Researcher: What is the starting design, and how does it sit on its target?

The target is an NlpC/P60 domain-containing protein from Actinomycetes: MSAAPAIDGSLASAVVAEAFKYIGTPYVSGGASPSGFDCSGFLQYVFAQVGVSLPRTSSAQAAAGYRVSASEARAGDLIYQPGHIGIYLGDGQHIAARSPGTPLKAGPVYMTSPQYIRVLG

The binder is a nanobody, numbered sequentially along its chain: EVQLVESGGGLVQPGGSLRLSCAASGFTGKIAVEGWFRQAPGQEREFVALIIIDLGFTDYEDSAKGRFTISRDNAKNTVYLQMNSLKPEDTGVYFCAALATPSSSSSAYLYWGQGTQVTVSS

Here is the predicted structure of the unmutated complex.
């Protein structure tokens, strides 16, 4: 069945480690598997591997937890702006399936007004 | 800047062993995750193994389970991949990867080494 979620930041580390495995995966619109991901499909797949169900769309995912301030944000939080969602890595970095032609990668956050969403309570 | 330097590759017969090393330098704080990927000619780079240093957590792709072991020497900032029972299908360039914060920045980035060739043939 589902794994019990970790109480501390170790679940966040498990999310980051799982996400790391898929660096280089092609972007596929509508994709939610290691053969190809879109932005929200990537999050749904990764969080499922650590026992956390997220809804399919990025806007629904942004509503699935509670907002935290940029100063409270930590690795494993979702980072969202309409049109894009990713996994925050801390220190102004995120990992995401970004756009067609760009393999899944980690790098600096370029969103102008992102929201940070805590789902790993 | 962050440097990842792999070593330990070579030519080996099927059933043989190699130990790969990846030495990291030029970063601040802790490296959040490190891993190994491999790439055969004409193929995509594929995940092999990872370690999360603070948790001692490791994971492997299916064909590596039971044959490969990832480990880390924190004092030397070096990650190792012990590869046993090597098969011709393991042939490829092995790359170390790390999510690290370079000394010149407050932001973490994913870094890659230059790769070390592993060739398994009879």
């Amino acid at each position: 069945m589902s794994a019990a979620p970790a109480i501390d930041g170790s679940l966040a580390s498990a999310v980051v480690a799982e996400a790391f495995k898929y660096i280089g995966t092609p972007y596929v619109s509508g994709g939610a598997s290691p053969s190809g991901f879109d932005c929200s499909g990537f999050l749904q797949y990764v969080f499922a591997q650590v026992g956390v169900s997220l809804p399919r769309t990025s806007s629904a995912q942004a509503a699935a937890g509670y907002r935290v301030s940029a100063s409270e944000a930590r690795a494993g939080d979702l980072i969202y702006q309409p049109g894009h969602i990713g996994i925050y890595l801390g220190d102004g970095q995120h990992i995401a399936a970004r756009s067609p032609g760009t393999p899944l990668k980690a790098g600096p956050v370029y969103m102008t007004s992102p929201q940070y969403i805590r789902v790993l309570g | 800047e962050v440097q990842l330097v792999e070593s330990g590759g070579g030519l080996v017969q099927p059933g043989g062993s190699l130990r790969l090393s990846c030495a990291a330098s030029g970063f601040t704080g802790k490296i959040a995750v490190e891993g190994w990927f491999r790439q055969a000619p004409g193929q995509e780079r594929e995940f092999v193994a990872l370690i999360i240093i603070d948790l001692g957590f490791t994971d492997y792709e299916d064909s590596a389970k039971g044959r490969f072991t990832i480990s880390r020497d924190n004092a030397k900032n070096t990650v190792y991949l012990q590869m046993n029972s090597l098969k011709p299908e393991d042939t490829g360039v092995y790359f170390c990867a790390a999510l690290a914060t370079p000394s010149s920045s407050s932001s973490a980035y994913l870094y890659w080494g230059q790769g070390t060739q592993v060739t398994v043939s009879s």

Modeller: It has no reliably predicted placement. All structures here are computed, and each effect on binding is a judgement from a prediction model's rating of the interface, not a measurement.

Researcher: The first round changes binder Ala108 to Leu, in CDR3. What happens?

Modeller: With no settled pose, alanine has no contacts to compare. Predicted affinity increases greatly, making this the parent, the design that further substitutions build on. Leu108 rests against target Val16 and forms a backbone-to-backbone hydrogen bond with target Leu89. The larger hydrophobic side chain may help seat the loop.

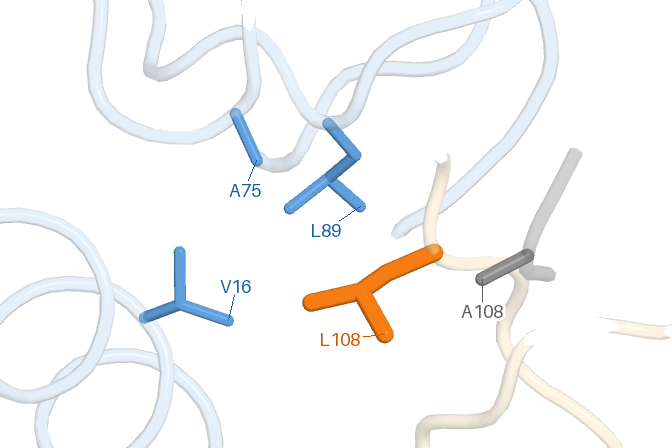
Ala108 to Leu, with the old binder overlaid on the new pose, the old side chain gray, the new orange, and target Val16, Ala75 and Leu89 blue. Throughout, dashed lines are the polar contacts of just the one model drawn; a bond that most other predictions lack is treated as absent in the text.

Researcher: What about Ser107 to Gly with Tyr109 to Lys?

Modeller: In CDR3, Ser107 touches target Gly90 and hydrogen-bonds to the target's Asp91 backbone. Tyr109 hydrogen-bonds to that aspartate and lies against it and target Gln93. The pair is predicted to be very helpful and is kept. Gly107 only grazes the target, while Lys109 retains the Gln93 contact. Glycine may let the loop fit more comfortably, though this round cannot separate the two.

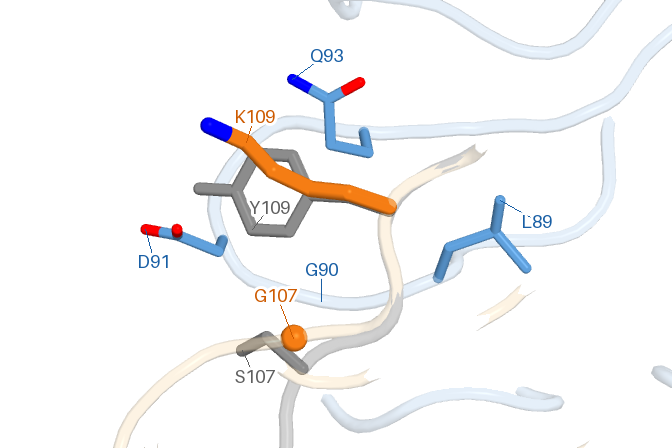
Ser107 to Gly and Tyr109 to Lys, beside target Leu89, Gly90, Asp91 and Gln93.

Researcher: And Pro102 to Thr with Ser105 to Gly?

Modeller: Neither CDR3 residue has a steady target contact. Predicted affinity increases, and both join the parent. Thr102 and binder Ser104 now hydrogen-bond to target Asp91, and binder Leu55 meets target Ile7, while Gly105 stays free. Hydroxyls suit a carboxylate, but altered loop flexibility could also contribute.

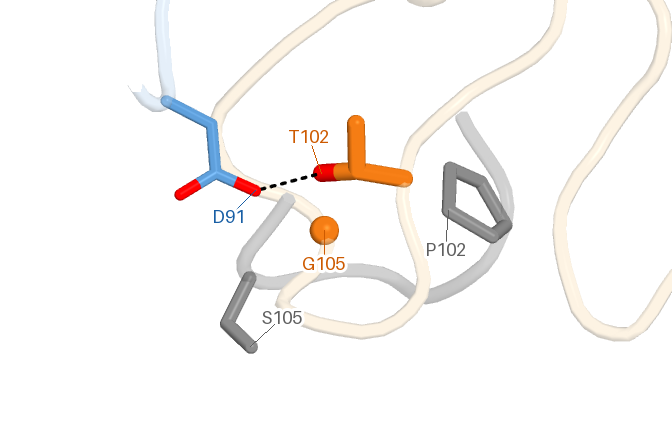
Pro102 to Thr and Ser105 to Gly, with target Asp91.

Researcher: How do Glu34 to Met and Phe57 to Ser fare?

Modeller: Glu34 in CDR1 brushes target Phe20, and Phe57 in CDR2 covers target Ala4 and Pro5. Predicted affinity is about unchanged, so the parent stays. Met34 still brushes the ring, Ser57 loses contact, and binder Ile52 trades target Pro5 for Ala17. The Phe57 contacts appear dispensable.

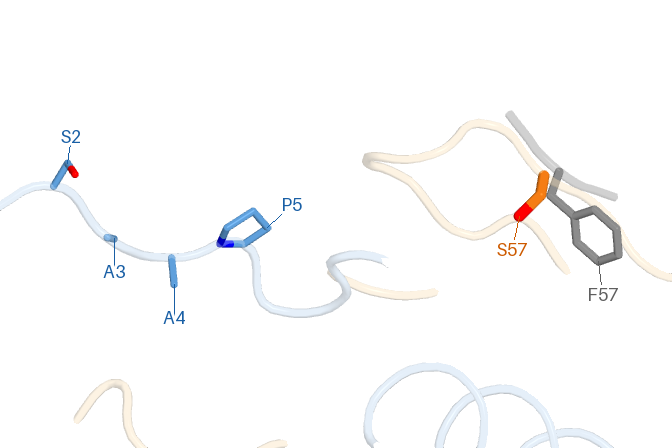
Phe57 to Ser, near target Ala4 and Pro5.

Researcher: What of Asp59 to Glu with Leu108 to Phe?

Modeller: Asp59 in CDR2 forms a salt bridge with target Lys21, and Leu108 has its backbone bond to target Leu89. The pair is predicted to be harmless, without displacing the parent. Both interactions survive, probably because charge and backbone are preserved. Phe108 adds contacts with target Ile7, Val16 and Ala75, while binder Leu55 loses Ile7.

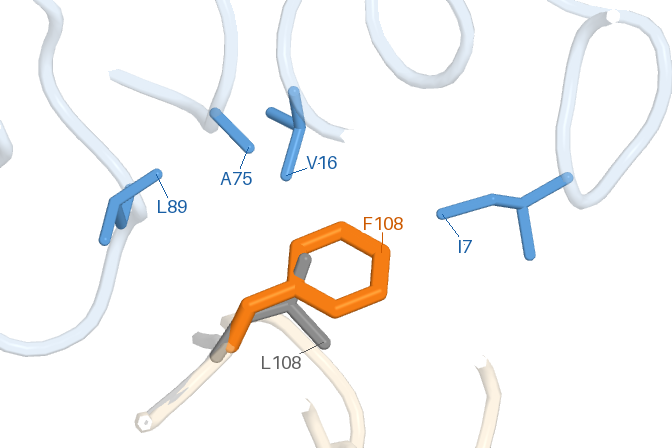
Leu108 to Phe, among target Ile7, Val16, Ala75 and Leu89.

Researcher: Gly35 to Trp together with Leu50 to Glu?

Modeller: Gly35 in CDR1 just reaches target Phe20, and Leu50 in CDR2 lies on target Phe20 and Lys21. Predicted affinity decreases sharply. The pose shifts, with Trp35 against target Val16, Ala17 and Phe20, and Glu50 salt-bridged to Lys21. Added bulk or charge may disrupt the hydrophobic fit despite these new contacts.

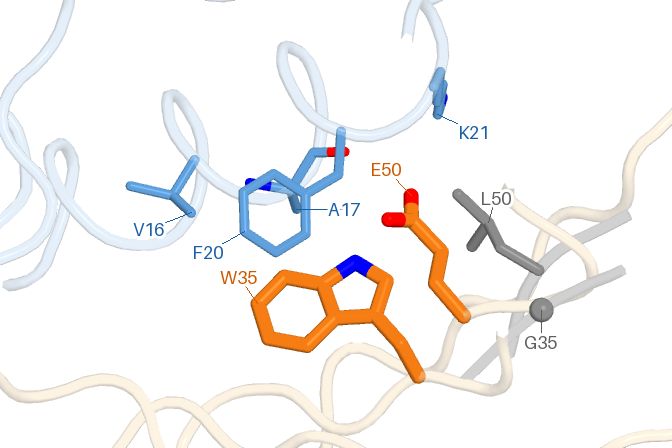
Gly35 to Trp and Leu50 to Glu, with target Val16, Ala17, Phe20 and Lys21.

Researcher: And Gly35 to Pro with Ser104 to Lys?

Modeller: Gly35 skims target Phe20, while Ser104 hydrogen-bonds to target Asp91. This is predicted to be very harmful. Pro35 presses on Phe20, binder Val33 and Leu50 lose that ring, and Lys104 finds no steady partner. Crowding, the missing bond or both could be responsible.

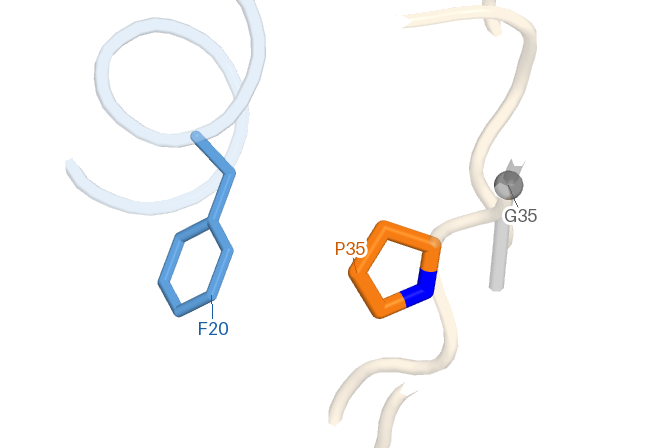
Gly35 to Pro, beside target Phe20.

Researcher: What follows from Leu99 to Thr and Ser106 to Met?

Modeller: In CDR3, Leu99 sits against target Phe20, and Ser106 lightly touches target residues 89 to 91. There is a large decrease in predicted affinity. Thr99 still meets Phe20 and Met106 makes a backbone hydrogen bond with target Ala75, but binder Leu55 and Leu110 lose target Ile7 and Ile23, respectively. Threonine may fit the ring less well, or methionine may redirect the loop.

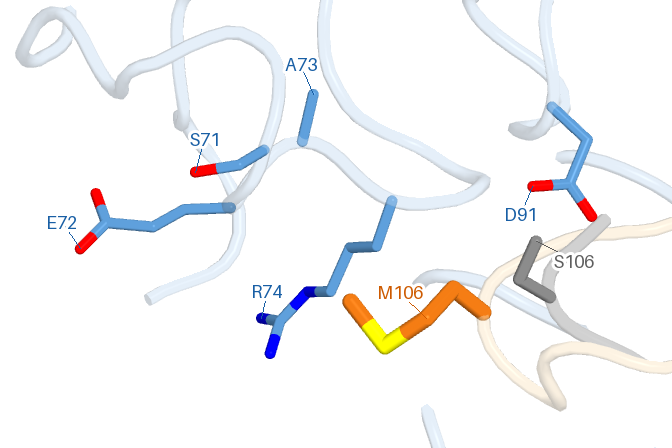
Ser106 to Met, near target Ser71, Ala73 and Asp91.

Researcher: Phe57 to Leu alone?

Modeller: Phe57 rests on target Ala4 and Pro5. The substitution is predicted to be harmless, and the parent stands. Leu57 makes no lasting contact, and binder Ile52 again picks up target Ala17, which may compensate.

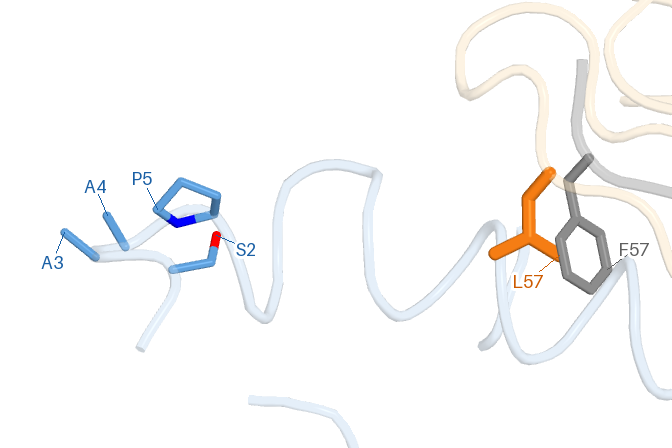
Phe57 to Leu, near target Ala4 and Pro5.

Researcher: What does Gly107 to Ser do?

Modeller: Gly107 makes only glancing contact with target Leu89, Gly90 and Asp91. Predicted affinity decreases greatly. Serine settles against Gly90, but binder Thr102 and Ser104 both lose their hydrogen bonds to Asp91. This reversal isolates glycine's value, suggesting that its small size or backbone freedom lets those neighbours reach the aspartate.

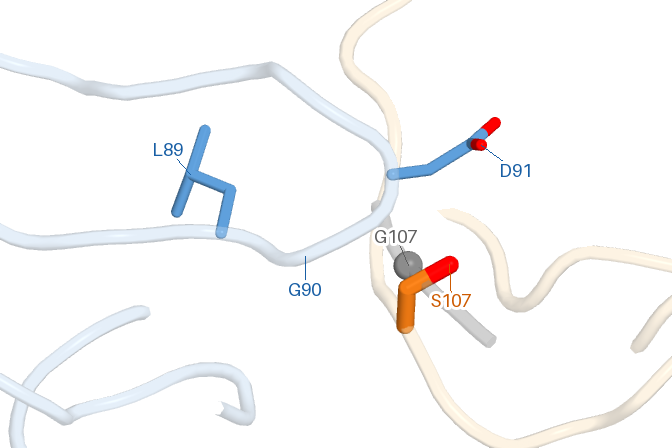
Gly107 to Ser, beside target Leu89, Gly90 and Asp91.

Researcher: And Gly107 to Ser combined with Ser104 to Asp?

Modeller: Gly107 grazes that same stretch, where Ser104 bonds to target Asp91. The combination is predicted to be strongly harmful. Ser107 meets target Gly90, Asp104 has no stable contact, and binder Thr102 loses its bond. Charge repulsion is plausible, but Ser107 alone already costs a great deal.

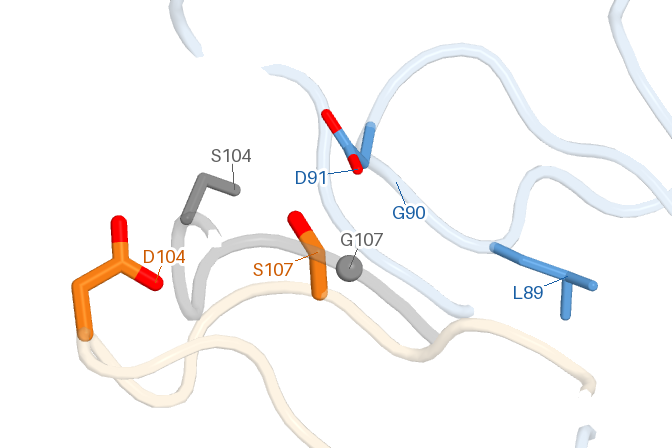
Gly107 to Ser and Ser104 to Asp, with target Leu89, Gly90 and Asp91.

Researcher: How about Ala97 to Val with Ser104 to His?

Modeller: Ala97 in CDR3 touches target Phe20, and Ser104 bonds to target Asp91. Predicted affinity decreases. Val97 keeps its contact, His104 disengages, and binder Ile52 and Leu55 leave target Ile7. Losing the serine's bond may matter, although valine could share the blame.

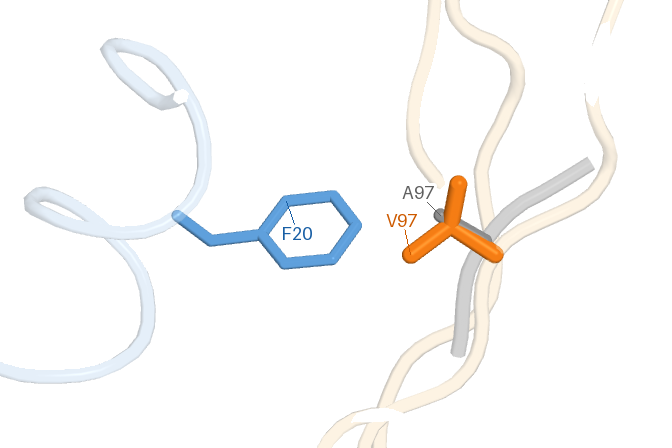
Ala97 to Val, beside target Phe20.

Researcher: Leu99 to Trp by itself?

Modeller: Leu99 leans on target Phe20. The substitution is predicted to be very harmful. Trp99 reaches target Val16, Phe20, Leu89, Ile95 and Ala106, so the contacts alone do not explain the result. Leucine may simply match the available space better.

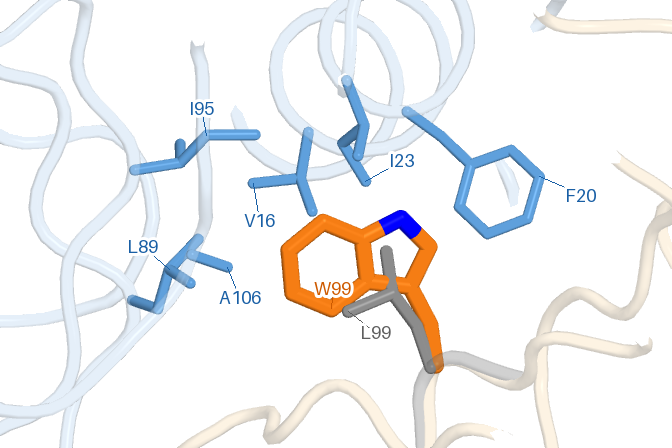
Leu99 to Trp, among target Val16, Phe20, Leu89, Ile95 and Ala106.

Researcher: What about Gly35 to Ser with Leu55 to Gly?

Modeller: Gly35 is at the edge of target Phe20, and Leu55 in CDR2 touches target Ile7. Predicted affinity decreases steeply. Ser35 contacts Phe20 as binder Leu50 loses it, and Gly55 has no steady partner. A side chain at 35 may again intrude, though the loss of leucine confounds that reading.

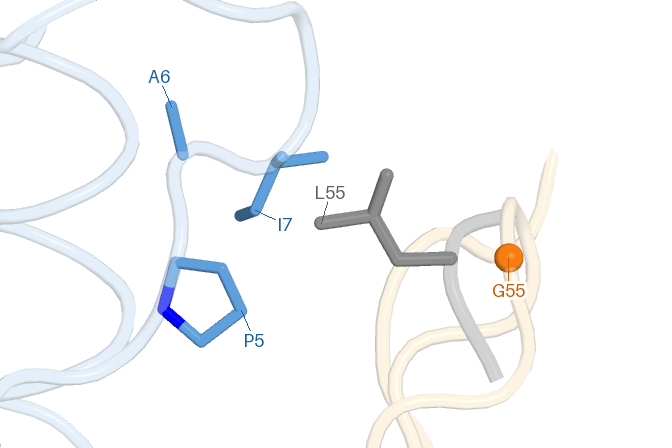
Leu55 to Gly, near target Pro5, Ala6 and Ile7.

Researcher: And Glu34 to Met alone?

Modeller: Glu34 scarcely reaches target Phe20. Predicted affinity holds about level, and the parent is retained. Methionine is equally peripheral, which probably explains why removing the charge matters so little.

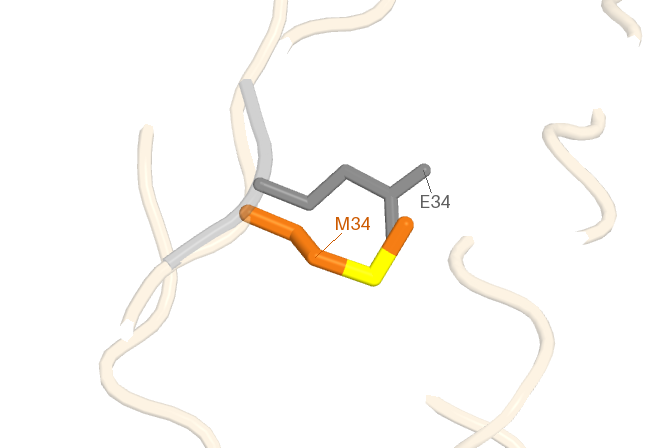
Glu34 to Met, with no target residue near enough to draw.

Researcher: Thr102 to His with Leu108 to Trp?

Modeller: Thr102 hydrogen-bonds to target Asp91, and Leu108 to the backbone of target Leu89. The pair is predicted to be harmful. Both bonds persist and Trp108 adds target Ile7 and Val16, but binder Ser104 loses its Asp91 bond and binder Leu55 loses Ile7. The larger rings may displace their neighbours.

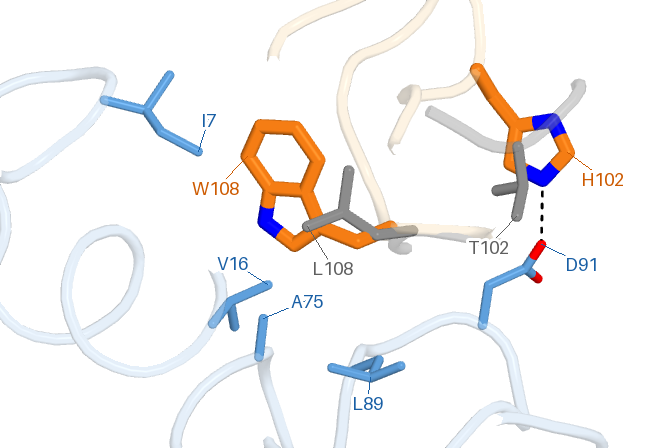
Thr102 to His and Leu108 to Trp, with target Ile7, Val16, Leu89 and Asp91.

Researcher: What of Val33 to Ile with Ser106 to Arg?

Modeller: Val33 in CDR1 contacts target Phe20, and Ser106 brushes target residues 89 to 91. Predicted affinity increases, giving a new parent. Ile33 spans target Ile7, Ala17 and Phe20, while Arg106 hydrogen-bonds to the backbone of target Ser71. Fuller hydrophobic packing, arginine's reach or both may explain the gain.

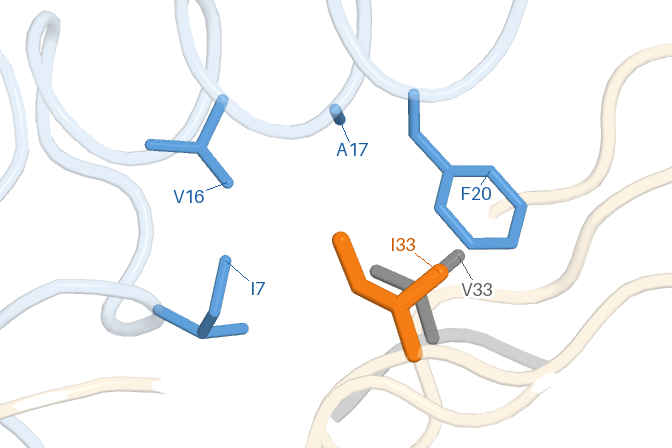
Val33 to Ile, among target Ile7, Val16, Ala17 and Phe20.

Researcher: And Ile33 to Tyr with Leu50 to Glu?

Modeller: Ile33 touches target Ile7, Ala17 and Phe20, and Leu50 touches target Phe20 and Lys21. This is predicted to be very harmful. Tyr33 leaves Ile7 and Phe20, lies on target Val16 and Ala17, and hydrogen-bonds to the backbone of target Ser13. Glu50 keeps leucine's partners, but a carboxylate probably suits that nonpolar ring poorly. Either substitution could contribute.

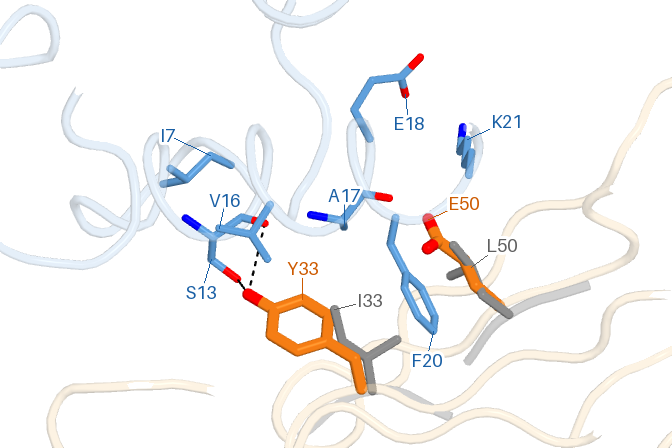
Ile33 to Tyr and Leu50 to Glu, with target Ile7, Ser13, Val16, Ala17, Phe20 and Lys21.

Researcher: Which design is best overall?

Modeller: The one carrying Ile33, Thr102, Gly105, Arg106, Gly107, Leu108 and Lys109. Its interface is confidently modelled, and its predicted affinity is far above the start's.

Its sequence is: EVQLVESGGGLVQPGGSLRLSCAASGFTGKIAIEGWFRQAPGQEREFVALIIIDLGFTDYEDSAKGRFTISRDNAKNTVYLQMNSLKPEDTGVYFCAALATTSSGRGLKLYWGQGTQVTVSS

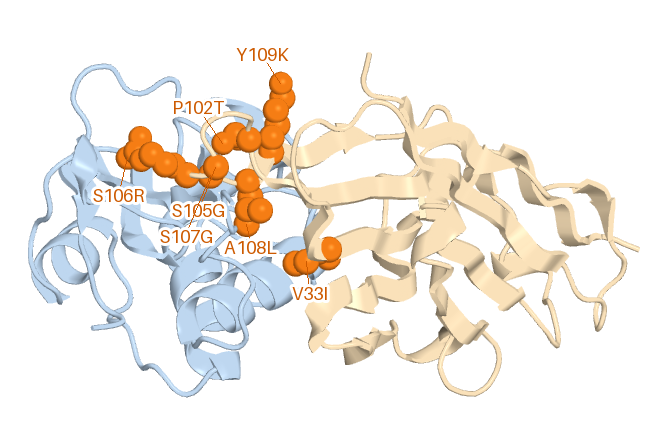
The final complex, with the target pale blue, the binder pale orange and side chains that differ from the start as orange spheres.

Researcher: What does this target want from a binder?

Modeller: The predictions favor a fitted hydrophobic surface around target Phe20, supplied by binder Ile33, Phe37, Leu50, Ala97, Leu99 and Leu110. Binder Ile52 extends it to target Ile7 and Ala17, framework Trp112 covers target Ile23, and an acidic residue at binder 59 pairs with target Lys21.

In CDR3, they favor small hydroxyl side chains at 102 and 104 facing target Asp91, glycine at 107, and leucine or phenylalanine at 108, whose backbone bonds to target Leu89. Binder positions 34 and 57 tolerate the replacements tried.

They disfavor serine at 107 and tryptophan at 99. Less certainly, since the evidence comes from paired substitutions, they argue against a side chain at 35, glutamate at 50 and replacing Ser104. Extra contacts alone do not ensure higher predicted affinity.